Mutational analysis of a nanobody against a universal stress protein

Target, a universal stress protein from Natrialbaceae: MPDRVLVALDGSKQSENALAYAVDTFPDATLVCFHAIDPFDSDPEGADAEPLTESWLEGEHERADQLFDRALEAVGVDAERIERETSIGAPAESIVAYAEQEAIDGIVVGSYGRGEASHLKLGSVSEVVVRRAPVPVTVVR

Starting nanobody, numbered sequentially: QVQLVESGGGLVQAGGSLRLSCAASGSISLFEYVGWYRQAPGKQRELVAAISNFGIPYYADSVKGRFTLSRDNAKNTVYLQMNSLKPEDTAVYYCNVLEEKIYWGQGTQVTVSS

Folding the sequences together gives this model.
């Protein structure tokens, strides 16, 4: 029985579906909602701050908090079930590294992420996570 | 509190190489990220290269293939290997790190003569 399950969130509907699946499937687990802050990914809504500066970091943390709030509200999950985690780095690598370094028993990801075309069978993040994760991975379609 | 000391700057001819070091004092065994920035006279500071604990290194397009970022966790030191240097690489180079807060080094001058 998994004790701590990582759920990758990127603000997409698919990542919210992954959270909903995890809430329903692992009722006794702590859900670690994980968001990677990628300094090399452009946000079209235009954070104008230079990456890896204080104002950029403040903006990204604020955006991450809003992302978590929206996901928890959309799914209707009690915040007590949830740990929020952020990390600076590329998403797939950060997810794998977190699972290697922390007590994570399983990973739940959406099949593709924000900005990826819906006709793809598996997004770039999900593909890497499936290949490299040290624990079972559930891909939610 | 984290203190950062950059070193390795200097004067070099175009086509030459330099290795910059950013040594962190104190207690950090893991950085959330390390960035290298540069600022030429009269220009805005720009991100040159960066890496997080878990990420793939980022390089600005102007330095891709010429600069390589690496780190030695035992020494709490990050390196920027700069090869095939051009006069346009002349700038003060700064490192920063994120630990609890963002800390900046004081900078090291790189001058590339033609």
């Amino acid at each position: 029985m998994p004790d701590r399950v990582l759920v990758a969130l990127d603000g997409s509907k698919q990542s919210e579906n992954a959270l909903a699946y995890a809430v329903d499937t692992f009722p006794d687990a702590t859900l670690v909602c994980f968001h990677a802050i990628d300094p090399f990914d452009s946000d079209p809504e235009g954070a104008d701050a230079e990456p890896l500066t204080e104002s950029w970091l403040e903006g990204e943390h604020e955006r991450a908090d809003q992302l978590f709030d929206r996901a928890l509200e959309a799914v209707g999950v009690d915040a007590e079930r949830i740990e929020r985690e952020t990390s600076i780095g590329a998403p797939a690598e950060s997810i794998v590294a977190y699972a290697e370094q922390e007590a994570i028993d399983g990973i739940v990801v959406g099949s593709y992420g924000r900005g990826e075309a819906s006709h793809l069978k598996l997004g770039s993040v999900s593909e890497v996570v499936v290949r490299r994760a040290p624990v079972p991975v559930t891909v939610v379609r | 509190q984290v203190q950062l000391v950059e070193s390795g700057g200097g004067l070099v001819q175009a086509g030459g190489s330099l290795r910059l070091s950013c040594a962190a004092s104190g207690s950090i065994s893991l950085f959330e990220y390390v960035g290298w920035y540069r600022q030429a006279p009269g220009k805005q500071r720009e991100l040159v290269a960066a890496i997080s604990n878990f990420g793939i290194p980022y390089y600005a397009d102007s330095v891709k293939g010429r600069f390589t970022l690496s780190r030695d966790n035992a020494k709490n030191t990050v390196y920027l290997q700069m090869n095939s240097l051009k006069p346009e690489d002349t700038a003060v180079y700064y490192c920063n790190v994120l630990e609890e807060k963002i800390y900046w080094g004081q900078g090291t001058q790189v001058t590339v003569s033609s």

All structures and binding outcomes described here were computed rather than measured.

1. E32F+Y33I+I56Y was computed to be neutral relative to the starting nanobody. It made two CDR1 residues more hydrophobic and added an aromatic ring to CDR2, but neither sequence could be placed reliably on the target. The starting nanobody remained the working design.

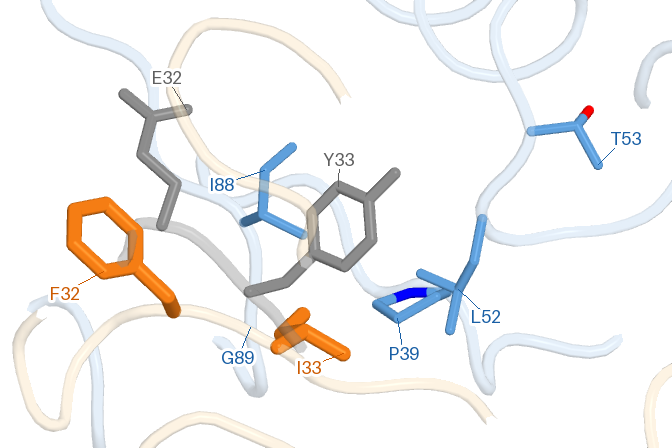
Y33I and E32F near target Pro39, Leu52 and Ile88, with old side chains in gray, new ones in orange and target residues in blue. Throughout, dashed lines are the polar contacts of just the one model drawn; the discussion ignores those that don't recur across predictions.

2. Y33I+G55Y made no appreciable difference to predicted binding and was not kept. Removing a ring from CDR1 and adding one in place of a CDR2 glycine left the binding mode unresolved.

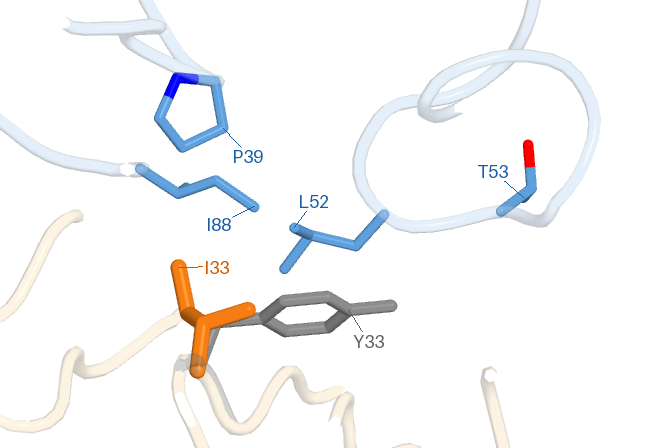
Y33I beside target Pro39, Leu52, Thr53 and Ile88.

3. E32D+G35K+L98F was computed to be unfavorable and was dropped. It shortened an acid and added a lysine in CDR1, and enlarged a CDR3 leucine. No dependable contacts were available to explain the decline.

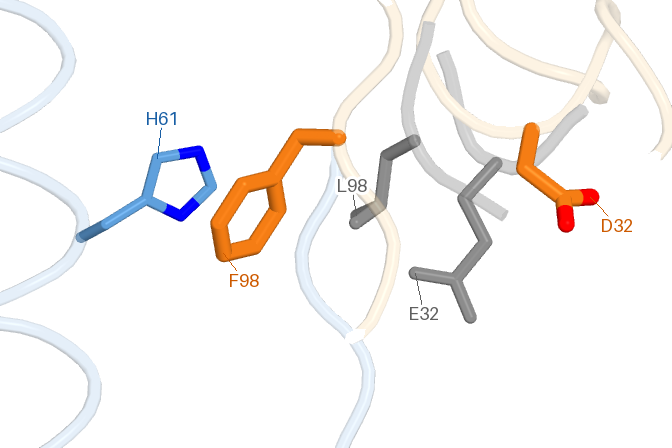
L98F and E32D with target His61, the previous binder overlaid on the new pose.

4. Y58T was computed to be favorable and became the working design. The nanobody now adopted a well-defined pose, with Thr58 of CDR2 against target Phe40. A small side chain probably fitted beside this ring where tyrosine had been too bulky.

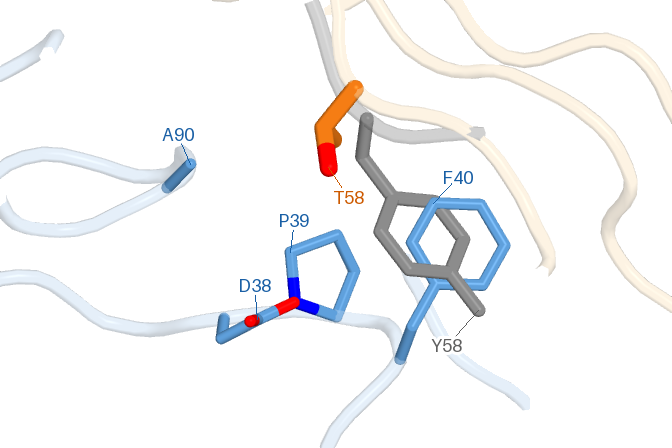
Y58T near target Pro39, Phe40 and Ala90, the previous binder overlaid on the new pose.

5. The prediction for N96E was unfavorable, so Asn96 stayed. This CDR3 asparagine had hydrogen-bonded to the backbone of target Leu52, whereas glutamate only rested against that residue. Binder Tyr37 gained contact with the same leucine, which apparently did not offset replacing a bonded amide with a charge.

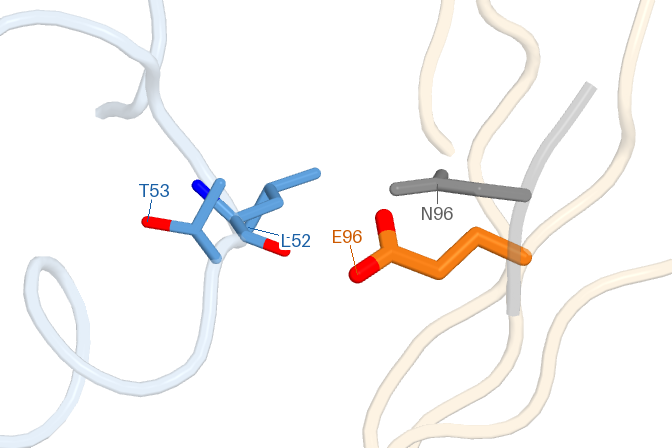
N96E beside target Leu52 and Thr53.

6. F54W+T58F was computed to be unfavorable and was discarded. Binder Phe54 had lain against target Ser87, Tyr98 and Gln101, with a backbone hydrogen bond to the last, and binder Thr58 against target Phe40. Enlarging both left the pose uncertain. Restoring a ring at position 58 may have contributed, although the mutations were not separated.

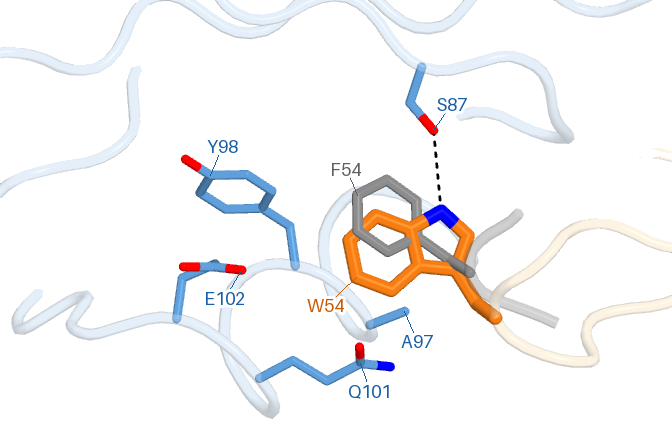
F54W among target Ser87, Tyr98 and Gln101.

7. N53Y+Y59R+L98I was strongly unfavorable in the calculation and was rejected. Binder Asn53 and Tyr59 had only grazed target Ser87 and Phe40, respectively, while binder Leu98 had met target Leu57. The mutant had no reliable placement, and the loss could not be assigned to one mutation.

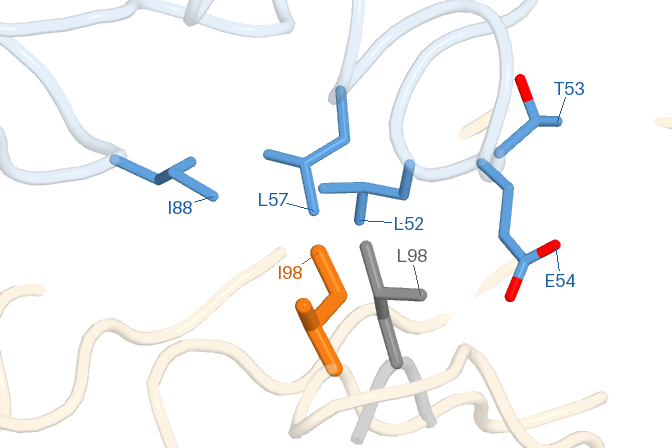
L98I near target Leu52, Thr53 and Leu57.

8. F54L+T58K was computed to be unfavorable and was set aside. The CDR2 contacts with target Phe40, Ser87, Tyr98 and Gln101 gave way to an uncertain pose. A long, charged lysine may have suited the target's Phe40 ring poorly, but it was not tested alone.

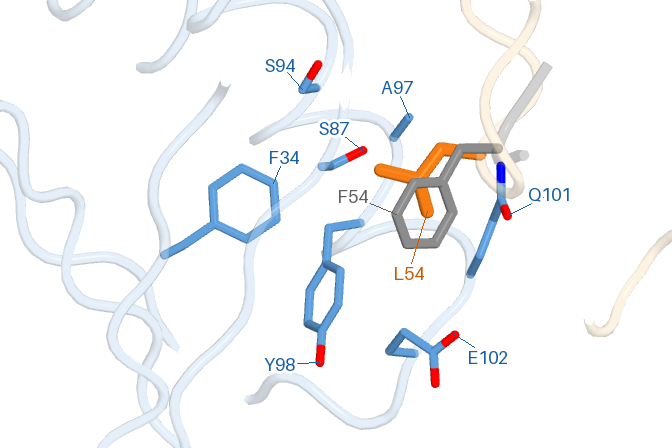
F54L among target Ser87, Ala97, Tyr98 and Gln101.

9. T58V was computed to be neutral, and Thr58 was retained. Valine, similar in shape but without the hydroxyl, touched target Pro39 and Gly89 as well as Phe40. The added contacts brought no clear gain, suggesting that compactness mattered more here than polarity.

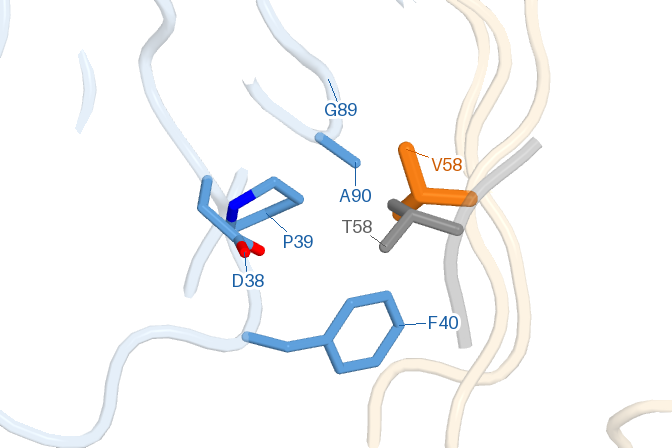
T58V beside target Pro39, Phe40 and Gly89.

10. S52F had an unfavorable computed effect and was not adopted. Ser52 of CDR2 had made only glancing contact with target Ser87 and Ile88, and with phenylalanine the pose became unreliable. There was probably little room for a ring against this target strand.

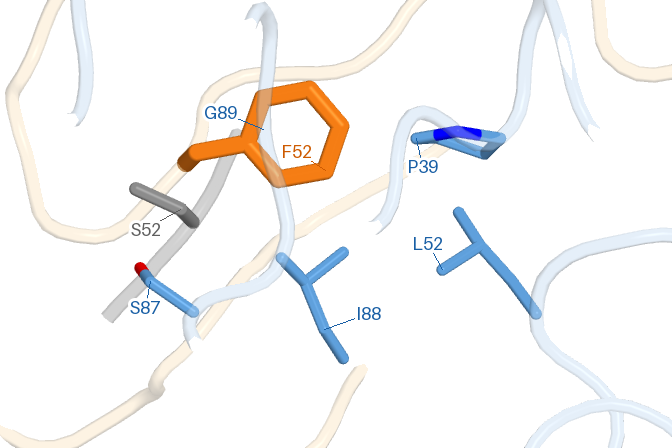
S52F near target Ser87, Ile88 and Gly89.

11. Y33L+S52R+Y59W was computed to be strongly unfavorable and was dropped. Binder Tyr33 had leaned on target Ile88, while binder Ser52 and Tyr59 had scarcely reached the target. The mutant lacked a dependable pose. Crowding by arginine at position 52 was one plausible cause.

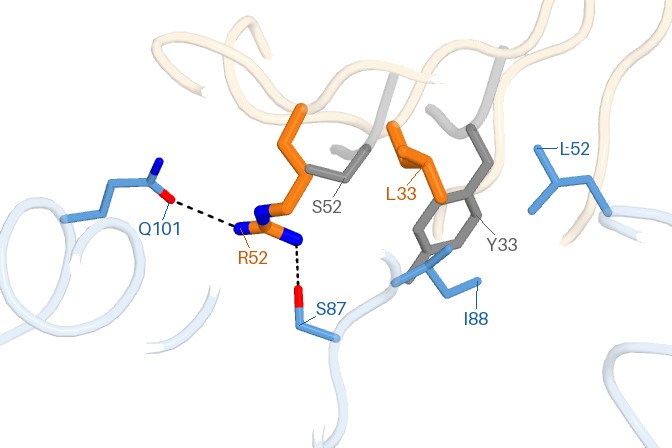
Y33L and S52R with target Leu52, Ser87, Ile88 and Gln101.

12. L98Y left predicted binding essentially unchanged and was not kept. Tyrosine preserved the CDR3 contact with target Leu57, which binder Tyr33 now also reached. Position 98 seemed to accommodate a ring without profiting from it.

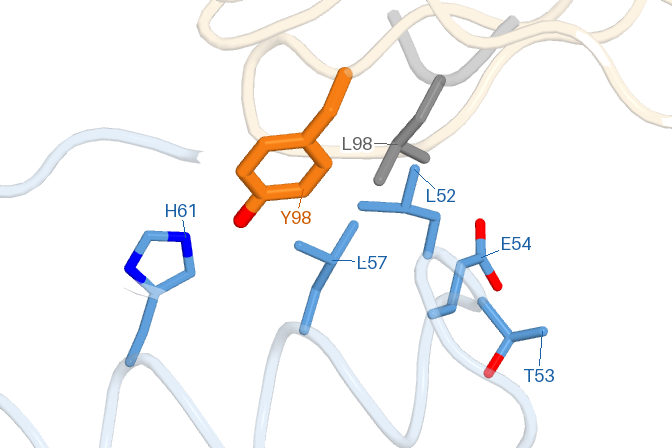
L98Y near target Leu52, Leu57 and His61.

13. L30S+T58A+L98K was computed to be neutral, leaving the working design unchanged. Binder position 30 made no persistent contact in either form. Binder Ala58 still met target Phe40, and binder Lys98 lay against target Leu57, presumably through its aliphatic stem. Binder Tyr33 also gained contact with that leucine.

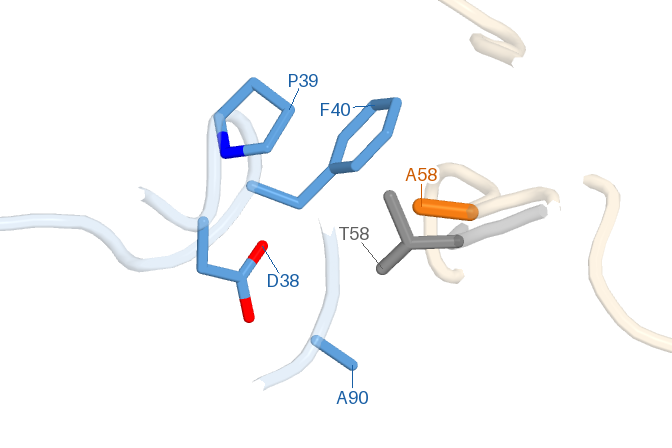
T58A beside target Pro39, Phe40 and Ala90.

14. The computed effect of Y33F+V34Y+I56M was neutral, and it was not carried forward. Binder Phe33 reached target Leu52 as well as Ile88, and binder Ser52 gained a hydrogen bond to the latter's backbone. However, position 34 lost its faint contact with target Leu52, and position 56 kept target Glu93 but lost Ala97. Gains and losses may have cancelled.

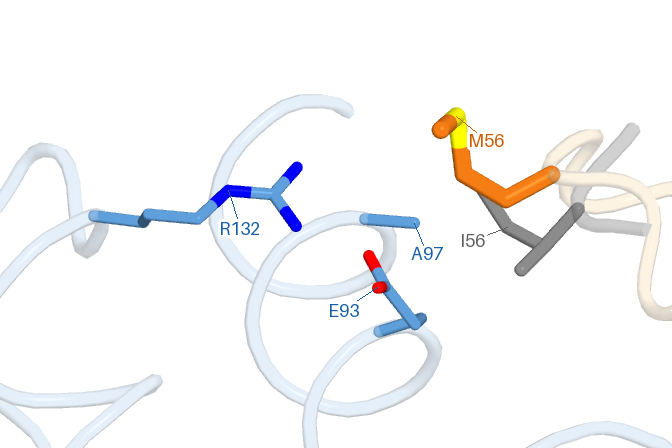
I56M near target Glu93, Ala97 and Arg132.

15. F54Y+I56V was computed to be strongly favorable and joined Y58T in the working design. Binder Tyr54 kept the packing on target Tyr98 and Gln101 and the backbone hydrogen bond, and exchanged contact with target Ser87 for packing and a hydrogen bond with Glu102. Binder Val56 retained target Glu93 but not Ala97. A hydroxyl pairing with the carboxylate could explain the gain, although neither mutation was tested alone.

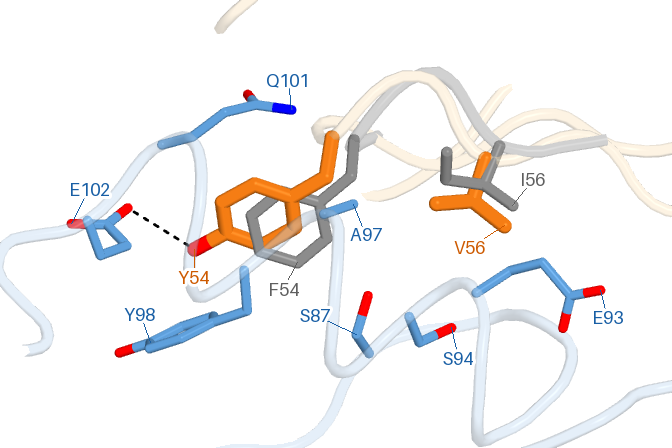
F54Y and I56V with target Glu93, Tyr98, Gln101 and Glu102.

16. Y33D+Y54W+N96K gave a strongly unfavorable prediction and was rejected. Binder Tyr33 had by now been contacting target Leu52 and Leu57 and hydrogen-bonding to the Leu52 backbone; aspartate met only target Ile88. Binder Trp54 lost the bond to target Glu102, while binder Lys96 kept its bond to the target backbone. Placing charges near hydrophobic residues may have been costly.

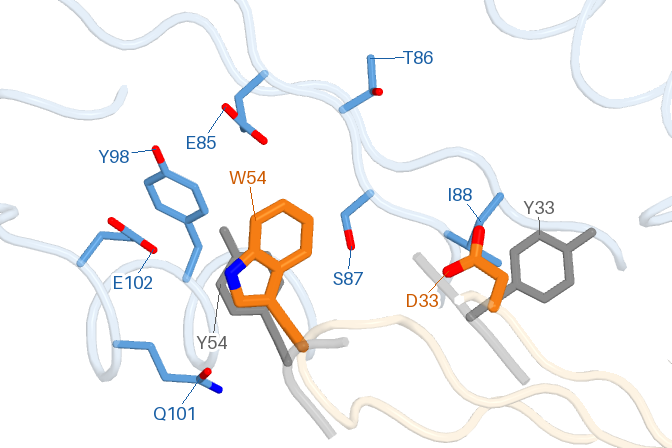
Y54W and Y33D with target Ser87, Ile88, Tyr98 and Gln101.

17. Y33V+Y54L+I102V was computed to be favorable and became the working design. Binder Val33 nestled against target Leu52 and Ile88, and binder Leu54 against target Ala97, Tyr98 and Gln101, keeping its backbone hydrogen bond. Binder Val102 still met target Thr53 and Glu54. Binder Leu98 and Trp104 gained target Leu52 and Glu50, respectively, while binder Thr58 lost target Pro39. Better nonpolar fit apparently outweighed losing the tyrosines' hydrogen bonds to target Leu52 and Glu102, though no single mutation could be credited.

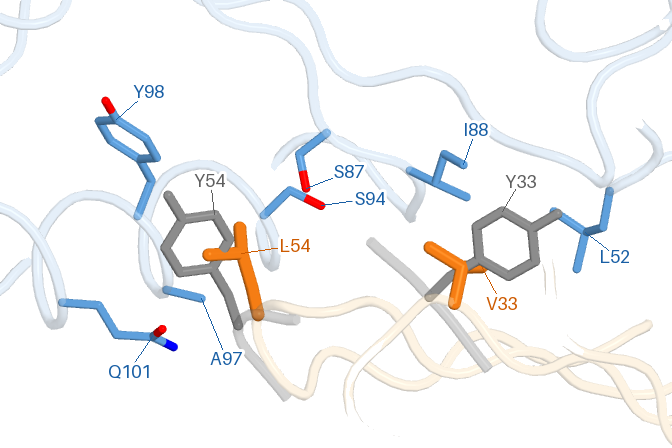
Y54L and Y33V with target Leu52, Ile88, Ala97, Tyr98 and Gln101.

18. S52L+N96E+K101L was computed to be strongly unfavorable and was discarded. The new leucine at position 52 pressed against target Pro39, Ile88 and Gly89, and neighboring CDR2 residues gained contacts. However, binder Glu96 lacked the hydrogen bond to target Leu52, binder Val33 lost target Ile88, and binder Tyr37 and Trp104 lost their packing on target Glu50. Position 101 remained peripheral. The decline was consistent with earlier mutants at positions 52 and 96.

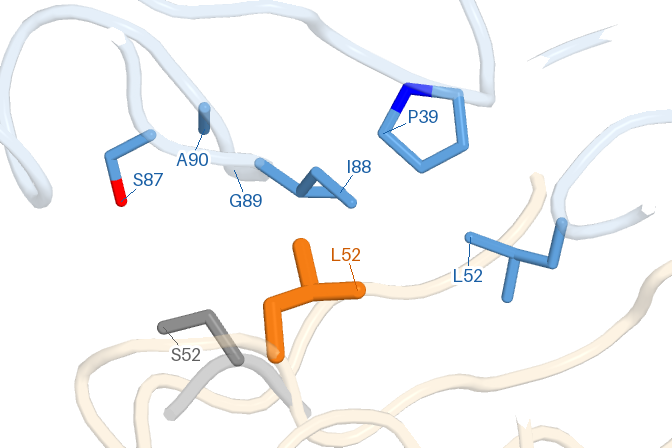
S52L beside target Pro39, Ile88 and Gly89.

The best design was mutant 17, which carried Y33V+F54L+I56V+Y58T+I102V relative to the starting nanobody. It was computed to be far more favorable than the start, with a confidently modelled interface.

Final sequence: QVQLVESGGGLVQAGGSLRLSCAASGSISLFEVVGWYRQAPGKQRELVAAISNLGVPTYADSVKGRFTLSRDNAKNTVYLQMNSLKPEDTAVYYCNVLEEKVYWGQGTQVTVSS

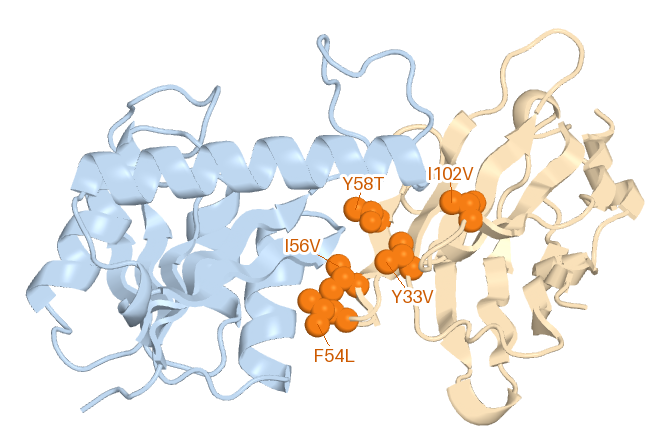
The final complex, with the target in pale blue, the binder in pale orange and side chains that differ from the start as orange spheres.

Overall, the predictions favored a small residue at binder position 58 (threonine, valine or alanine) against target Phe40, alongside framework Leu47 and Ala60. They favored Val33 against target Leu52 and Ile88, and Leu54 and Val56 along the target helix spanning Glu93 to Gln101, although these arose only in combinations and tyrosine also served at position 54. In CDR3, they favored Asn96 bonded to the target Leu52 backbone, a side chain with nonpolar surface at position 98 against target Leu57, and an aliphatic residue at position 102 against target Thr53 and Glu54. Framework Tyr37, Arg45 and Trp104, which were never varied, surrounded target Glu50, the arginine forming a salt bridge. The predictions disfavored bulky replacements for binder Ser52, glutamate at position 96 and tyrosine at position 58. Less certainly, because they appeared only in combined mutants, phenylalanine or lysine at 58, tryptophan at 54, aspartate at 33 and lysine at 96 were also disfavored.